# Fitting a minibinder to a response regulator domain

The target was a response regulatory domain-containing protein from unclassified Betaproteobacteria, and the starting design was a 90-residue minibinder. All structures and changes in binding described here were predicted, not measured.

Target sequence: MATNILVVDDNPDLGLTLKLALELEGYAAEIATTGTEALARQRQNPAHVVITDIFMPDSDGFELIGTVKREFPATRIIVMSGGGQKLKRDYLSSAELMGVDATLQKPFEIGDLLKVLKSF

Starting design: PPRKVTLSVTRAIAEAALAAFSDDDLKNFRLGDDDDGDDPDYERQSFELTFLIDGEEPRRVSLTIEFRKEASLLERARIILYLALRRVLQ

Structure prediction before any mutation:
């Protein structure tokens, strides 16, 4: 069964780089740069895994997580967070309380992401 | 045989990704016009990428790149993306 992944990050460089890296590893990956785009894509073609940043302009990453969990309870959620932001620790703790499947702190090694994906 | 990848991307995302690439990223790869001495620190990989950009005909790029063996998959993906987008977006 092919695993399809939705990568949600407002940084198009990181998103496209992750897409290529994941596809070289045999996953199918798509990009969204906002929560609204992510939900539209998820509803059109539900991903097995959503990998999302918490901080996105014009989007609340926690709203995305909540909506995906409610509408797509089988979808696994991996949350990424930036390394230098003062509030990142509080936001990752909140994501863990919402029951996301994994968290990754940027910068992370692709090996760490792949290990999480293989654990599902 | 070359690794084949098809990438669906908007032009806006592709242009932003190319603009973010820096010259410092050049340290982990070389193209095959370096000296001809064997170098066990490099690994050669070949790729065929097809870009599907909205409203445009598909663009295919073939690349052969020598990476430093310690370069991570993410570093390699970034280099592949840079070299491919330079050719597709010109």
């Amino acid at each position: 069964m092919a695993t399809n992944i939705l990568v949600v990050d407002d940084n198009p460089d990181l998103g496209l780089t992750l897409k290529l890296a994941l596809e070289l590893e045999g996953y199918a990956a798509e990009i969204a740069t906002t929560g609204t785009e992510a939900l539209a894509r998820q509803r059109q073609n539900p991903a097995h895994v959503v990998i999302t940043d918490i901080f996105m302009p014009d989007s609340d990453g926690f709203e995305l997580i909540g909506t995906v969990k409610r509408e797509f309870p089988a979808t696994r959620i991996i949350v990424m967070s930036g390394g230098g932001q003062k509030l990142k620790r509080d936001y990752l703790s909140s994501a863990e309380l919402m029951g996301v499947d994994a968290t990754l702190q940027k910068p992370f090694e692709i090996g760490d992401l792949l290990k999480v994906l293989k654990s599902f | 045989p070359p690794r084949k990848v098809t990438l669906s991307v908007t032009r806006a995302i592709a242009e932003a990704a190319l603009a973010a690439f820096s010259d410092d990223d050049l340290k982990n790869f070389r193209l095959g016009d370096d000296d001809d001495g064997d170098d066990p620190d490099y690994e050669r990989q070949s790729f065929e990428l097809t870009f599907l950009i909205d409203g445009e005909e598909p663009r295919r790029v073939s690349l052969t790149i020598e990476f430093r063996k310690e370069a991570s998959l993410l570093e390699r993906a970034r280099i592949i993306l840079y070299l491919a987008l330079r050719r597709v977006l010109q």

The binder sat mainly against one target helix, running from about P12 to E25. The binder's second helix laid L73, L74, A77, I80 and L81 along it, while R78 formed a salt bridge with target D13. Binder V5, L7 and V9, on the first strand, met target L16, K19, L20 and L24. Binder R3 and F47 also reached L24, and the binder's first helix rested near target P12 and D13.

Each round made substitutions in the parent, meaning the best design up to that point.

## Round 1: L81M

Binder L81, on the second helix, lay against target L16, T17 and L20. With methionine in its place, predicted binding showed a loss relative to the parent, which was kept.

The variant had no reliable modelled placement on the target. Methionine is also hydrophobic, but it is unbranched and more flexible, so it may have filled this space less snugly.

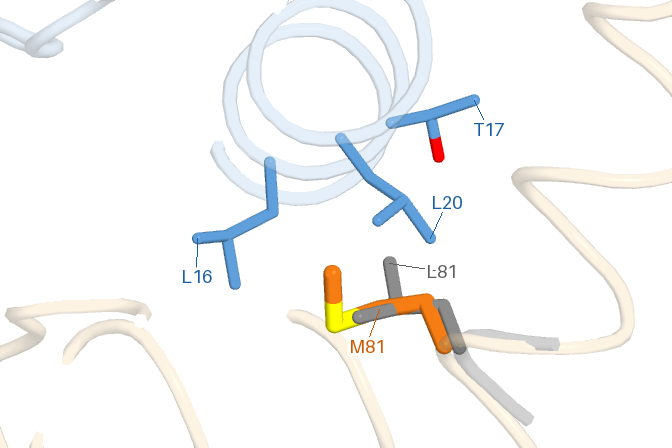
L81M beside target L16, T17 and L20, with the old side chain in gray, the new one in orange and target residues in blue. Here and below, any dashes link polar atoms that lie close in one sampled model; only those that persist from model to model count as bonds in the text.

## Round 2: F47N

Binder F47 reached from the second strand to target L24. The computed outcome of F47N was a loss of engagement, and the substitution was dropped.

No dependable complex emerged. A small, polar amide is a poor partner for leucine, and removing the ring may also have loosened the binder's own packing.

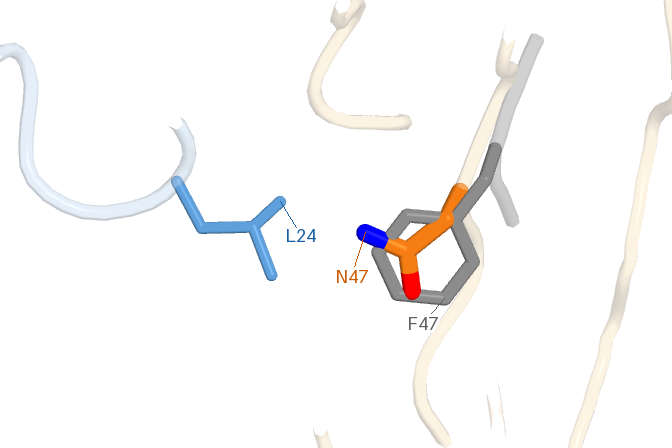
F47N next to target L24.

## Round 3: R3K, V5A and A20P

Binder R3 touched target L24 and hydrogen-bonded to its backbone, V5 met target L20 and L24, and binder A20 rested on target D13. Adding these substitutions was expected to make binding weaker, so the parent stayed.

The variant's position was uncertain. Alanine offers less hydrophobic surface, lysine has fewer hydrogen-bond donors than arginine, and proline can disrupt a helix. Any of these could have contributed.

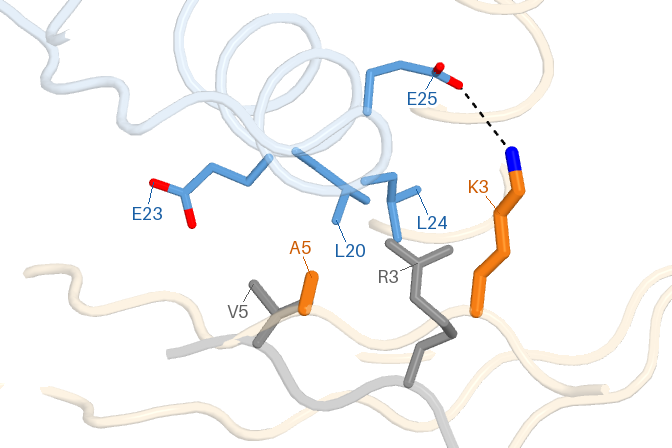
V5A and R3K near target L20, E23, L24 and E25.

## Round 4: V9A, L74I, A77V and I80E

Binder V9 contacted target L16, and L74 contacted T17 and L18. Binder A77 sat against target L20 and A21, with I80 also on L20. In the prediction, this set made the binder less sticky toward the target, and it was discarded.

The complex could not be modelled with confidence. Placing glutamate's charge against L20 was a plausible cause, as was crowding at position 77, but neither was tested alone.

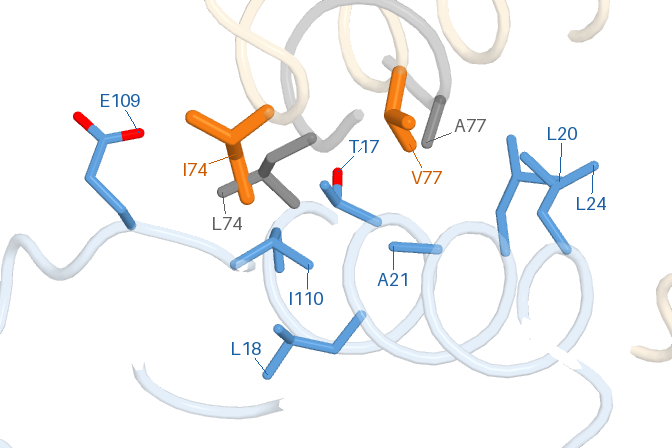
A77V and L74I among target T17, L18, L20, A21 and I110.

## Round 5: V5Y, S8D and L73V

Binder V5 lay on target L20 and L24, S8 grazed K19, and L73 nestled among target A21, L24, E25 and I110. Introducing the substitutions decreased predicted affinity, leaving the parent in place.

No clear binding arrangement was found. Valine may have been too short to span the site around position 73, or tyrosine too bulky for position 5.

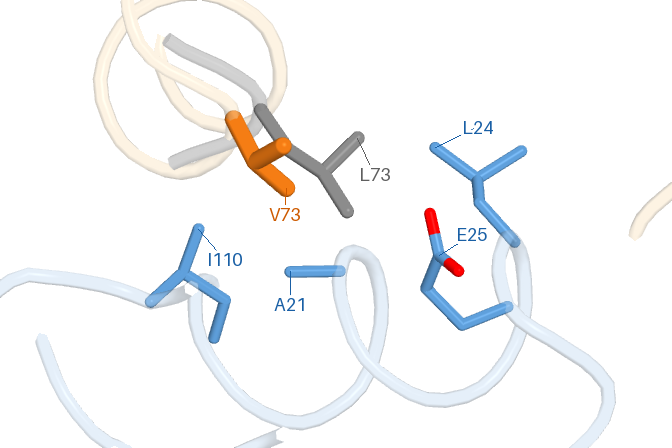
L73V, with the variant laid onto the parent's pose, beside target A21, L24, E25 and I110.

## Round 6: R3Q, L7Y, L74I and Q90R

Binder R3 held target L24 through side-chain contact and a hydrogen bond to its backbone. L7 touched target K19 and L20, L74 touched T17 and L18, and Q90 had no lasting contact. The variant's predicted affinity exceeded the parent's, and all four substitutions were carried forward.

Y7 lay against target L16 and K19 and hydrogen-bonded to the L16 backbone. I74 met target I110, Q3 still touched L24 without the hydrogen bond, and R90 made no steady contact.

The surrounding interface shifted too. Binder T6 gained a backbone hydrogen bond to target K19, R78 gained a hydrogen bond to T17, and V5 traded L24 for E23. Binder V9 eased away from target L16, and binder A16 from P12.

Tyrosine's combination of a broad ring and a hydroxyl may have helped seat the strand, though no single substitution could be credited. L74I had also been in the round 4 variant, so a group's result need not describe each member.

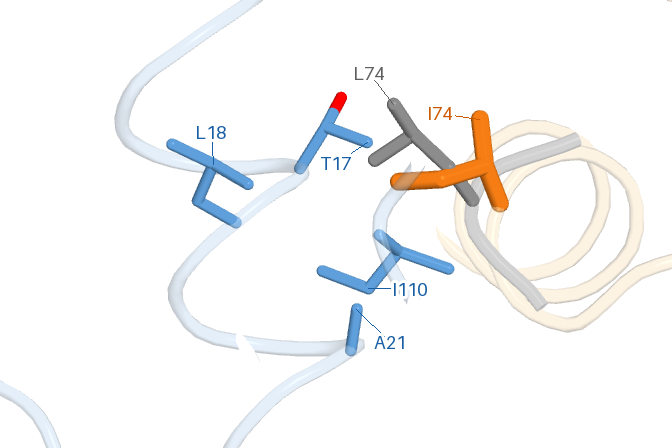
L74I with target T17, L18, A21 and I110.

## Round 7: A20F, L73Y and I74R

Binder A20 touched target D13, L73 met target A21, L24, E25 and I110, and I74 also leaned on I110. Computed binding showed a large loss relative to the parent, which was retained.

The variant had no trustworthy placement. Every replacement was larger, and arginine brought a charge beside hydrophobic I110, so crowding and mismatched chemistry were both plausible.

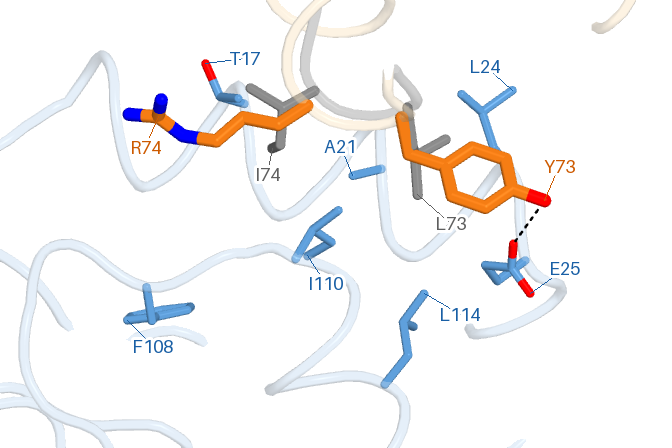
L73Y and I74R near target A21, L24, E25, F108 and I110.

## Round 8: V5N

Binder V5 now rested against target L20 and E23. The predicted outcome of V5N was a steep loss of engagement, and valine stayed.

The modelled complex became unreliable. Asparagine is close to valine in size, but it is polar and less suited to a strand. This suggested a need for a hydrophobic, strand-favoring residue facing L20.

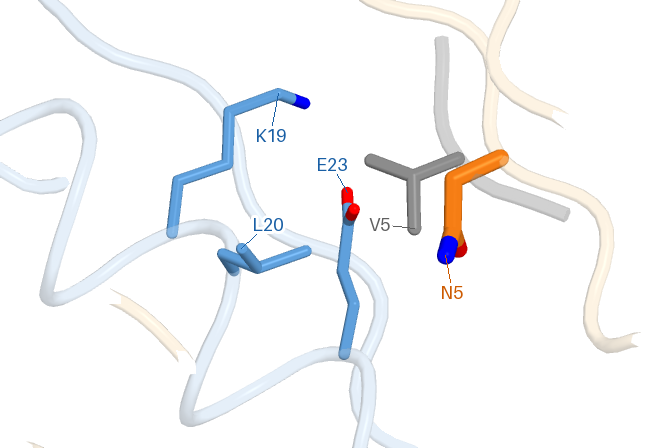
V5N beside target K19, L20 and E23.

## Round 9: V5A, V9A and A77M

Binder V5 contacted target L20 and E23, V9 only brushed L16 and I31, and A77 sat against target L20 and A21. These substitutions were expected to make binding much weaker and were not kept.

No convincing arrangement was obtained. Trimming both valines may have weakened the strand, while methionine may not have fitted where alanine lay close to the target helix.

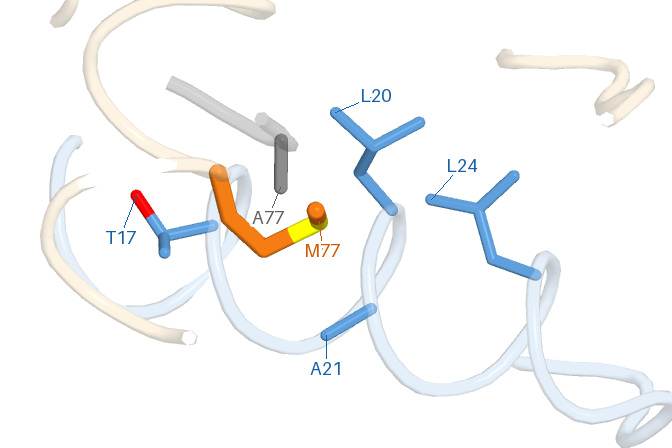
A77M facing target T17, L20, A21 and L24.

## Round 10: R78L

Binder R78 formed the salt bridge with target D13, and both touched and hydrogen-bonded to T17. In the model, R78L rendered the binder far less sticky toward the target, so arginine was retained.

The variant could not be placed with any certainty. Leucine's side chain can make neither polar interaction, so the result pointed to R78 as an anchor at this end of the target helix.

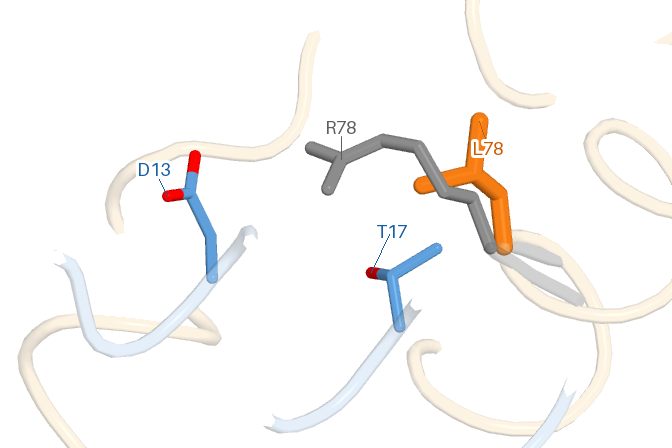
R78L opposite target D13 and T17.

## Round 11: V5I

Binder V5 again started out against target L20 and E23. Introducing isoleucine increased predicted affinity, and this variant became the parent.

I5 lay on target L20, with no new partner to explain the gain. Isoleucine keeps valine's strand-favoring branch and adds one carbon, which probably filled the space more completely. That fitted the loss with polar asparagine, and the losses in groups containing smaller alanine or bulkier tyrosine.

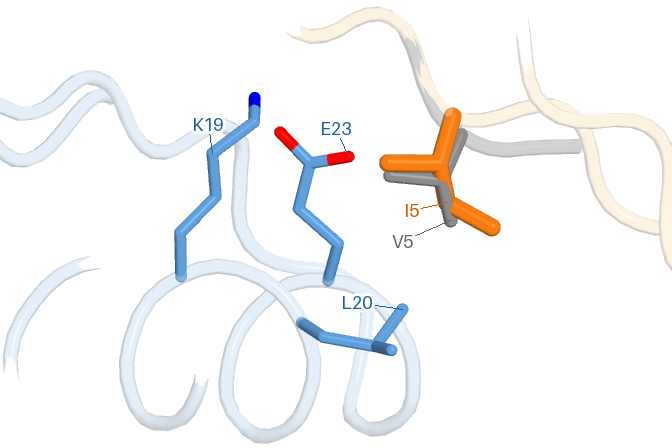
V5I alongside target K19, L20 and E23.

## Round 12: K4F, I13M, A77G and R78L

Binder K4 grazed target E23, and binder I13 lightly touched target P12, L16 and T33. A77 met target L20 and A21, while R78 held D13 and T17. The variant's computed affinity trailed the parent's by a wide margin, and it was set aside.

Its position on the target was unresolved. R78L had caused a large predicted loss by itself and may have sufficed here, although glycine could also have destabilized the binder's helix.

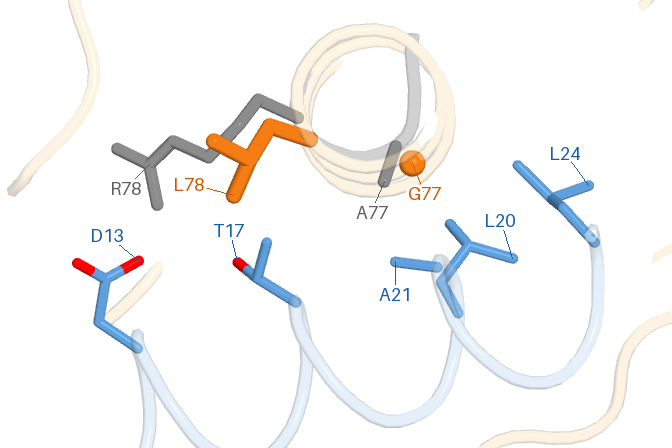
R78L and A77G, with the variant laid onto the parent's pose, near target D13, T17, L20 and A21.

## Round 13: Q3V, I5F, I80F and L81I

Binder Q3 skimmed target L24, I5 and I80 both contacted target L20, and L81 touched L16. Predicted binding showed a large loss, and the parent remained.

No credible complex was modelled. Two aromatic rings directed at L20 may have overfilled the site, although the other substitutions could have contributed. Hydrophobicity alone did not appear to be enough.

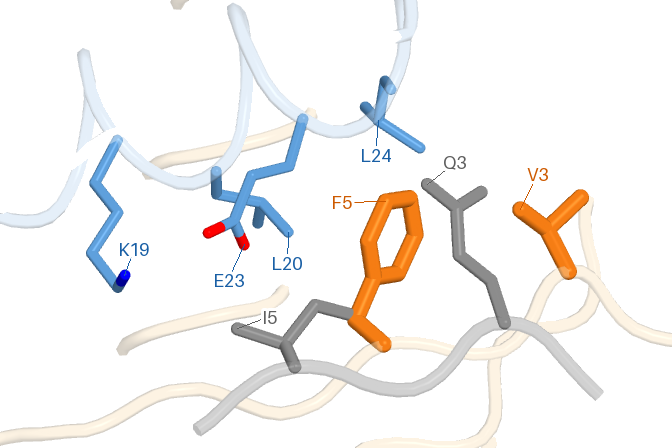
I5F and Q3V near target K19, L20, E23 and L24.

## Round 14: A17S, L52I and E66R

Binder A17, on the first helix, made only glancing contact with target P12, D13 and L16. L52 and E66, on the second and third strands, had no lasting target contact. The computed outcome was improved engagement, and all three substitutions were carried forward.

S17 hydrogen-bonded to target D13, and binder Y7 gained contact with target I31. I52 and R66 still had no steady partner on the target. Serine's small hydroxyl suits a nearby carboxylate and offered the most direct explanation, but indirect effects of the other two could not be excluded.

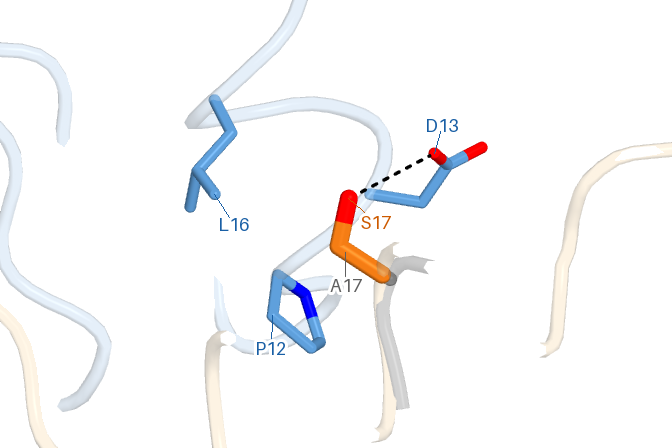
A17S beside target P12, D13 and L16.

## Round 15: F21M

Binder F21, in a loop, just brushed target D13. Methionine here was expected to make binding weaker, so phenylalanine was kept.

M21 touched D13 just as lightly, so the local contacts did not explain the loss. Elsewhere, binder Y7 lost contact with target I31, hinting that the ring may have supported the binder's shape.

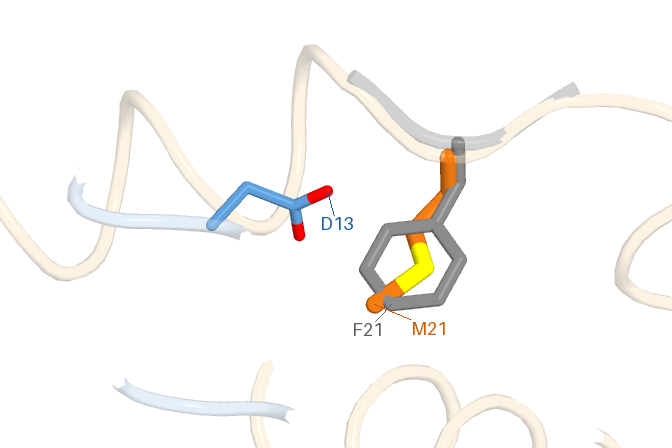
F21M near target D13.

## Round 16: Y7L, S8Q and S17Y

Binder Y7 lay against target L16, K19 and I31 and hydrogen-bonded to the L16 backbone. S8 grazed target R41, and S17 hydrogen-bonded to D13. In the prediction, these substitutions left the binder far less sticky, and they were not adopted.

L7 touched only target K19, Q8 skimmed K19 and E30, and Y17 rested on D13 and L16 without serine's hydrogen bond. The hydrogen bonds from binder T6 to K19 and from R78 to T17 also disappeared. Binder I5 gained contact with target L24, and V9 and I13 with L16, but this added packing apparently could not replace the lost polar interactions.

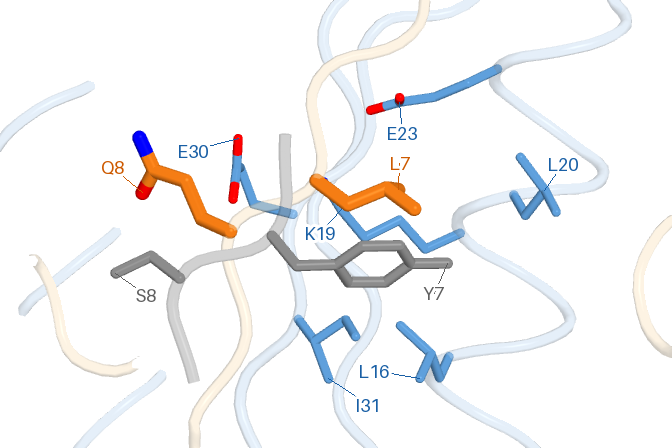
Y7L and S8Q among target L16, K19, L20, E23, E30 and I31.

## The final design

The best design came from round 14. It carried R3Q, V5I, L7Y, A17S, L52I, E66R, L74I and Q90R, and was predicted to bind far better than the start, with a confidently modelled interface.

Final design: PPQKITYSVTRAIAEASLAAFSDDDLKNFRLGDDDDGDDPDYERQSFELTFIIDGEEPRRVSLTIRFRKEASLIERARIILYLALRRVLR

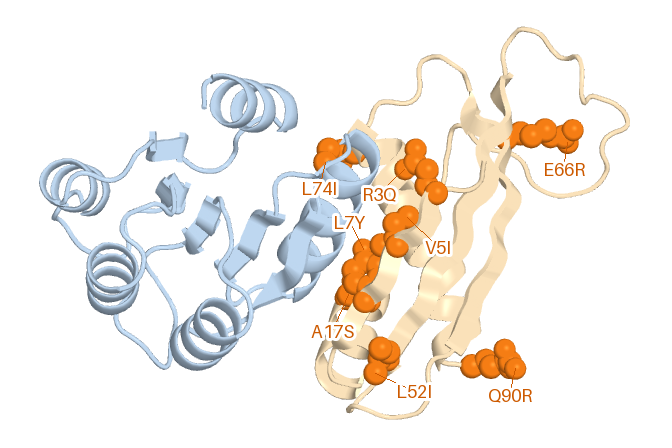
The whole final complex, with the target in pale blue, the binder in pale orange and side chains that differ from the start as orange spheres.

## What this target wants from a binder

The predictions favored closely fitted hydrophobic side chains along target L16, L20, A21 and L24. On the binder, that meant isoleucine at position 5, phenylalanine at 47 and leucine at 81, each supported by a single substitution. L73, I74, A77 and I80 completed the surface, with L73 and I74 reaching target I110, though these positions were only changed in groups.

Around that surface, the predictions favored specific polar partners. The clearest was binder R78, pairing with target D13 and T17. The best design also had a small hydroxyl at binder position 17 for D13, tyrosine at 7 for the L16 backbone, and a backbone hydrogen bond from T6 to K19. The peripheral ring of binder F21 was worth keeping too.

The predictions disfavored removing the arginine at 78 or placing polar side chains against target L20 and L24. More tentatively, they argued against aromatic rings at binder positions 5, 73 and 80, and against replacing the small alanine at 77.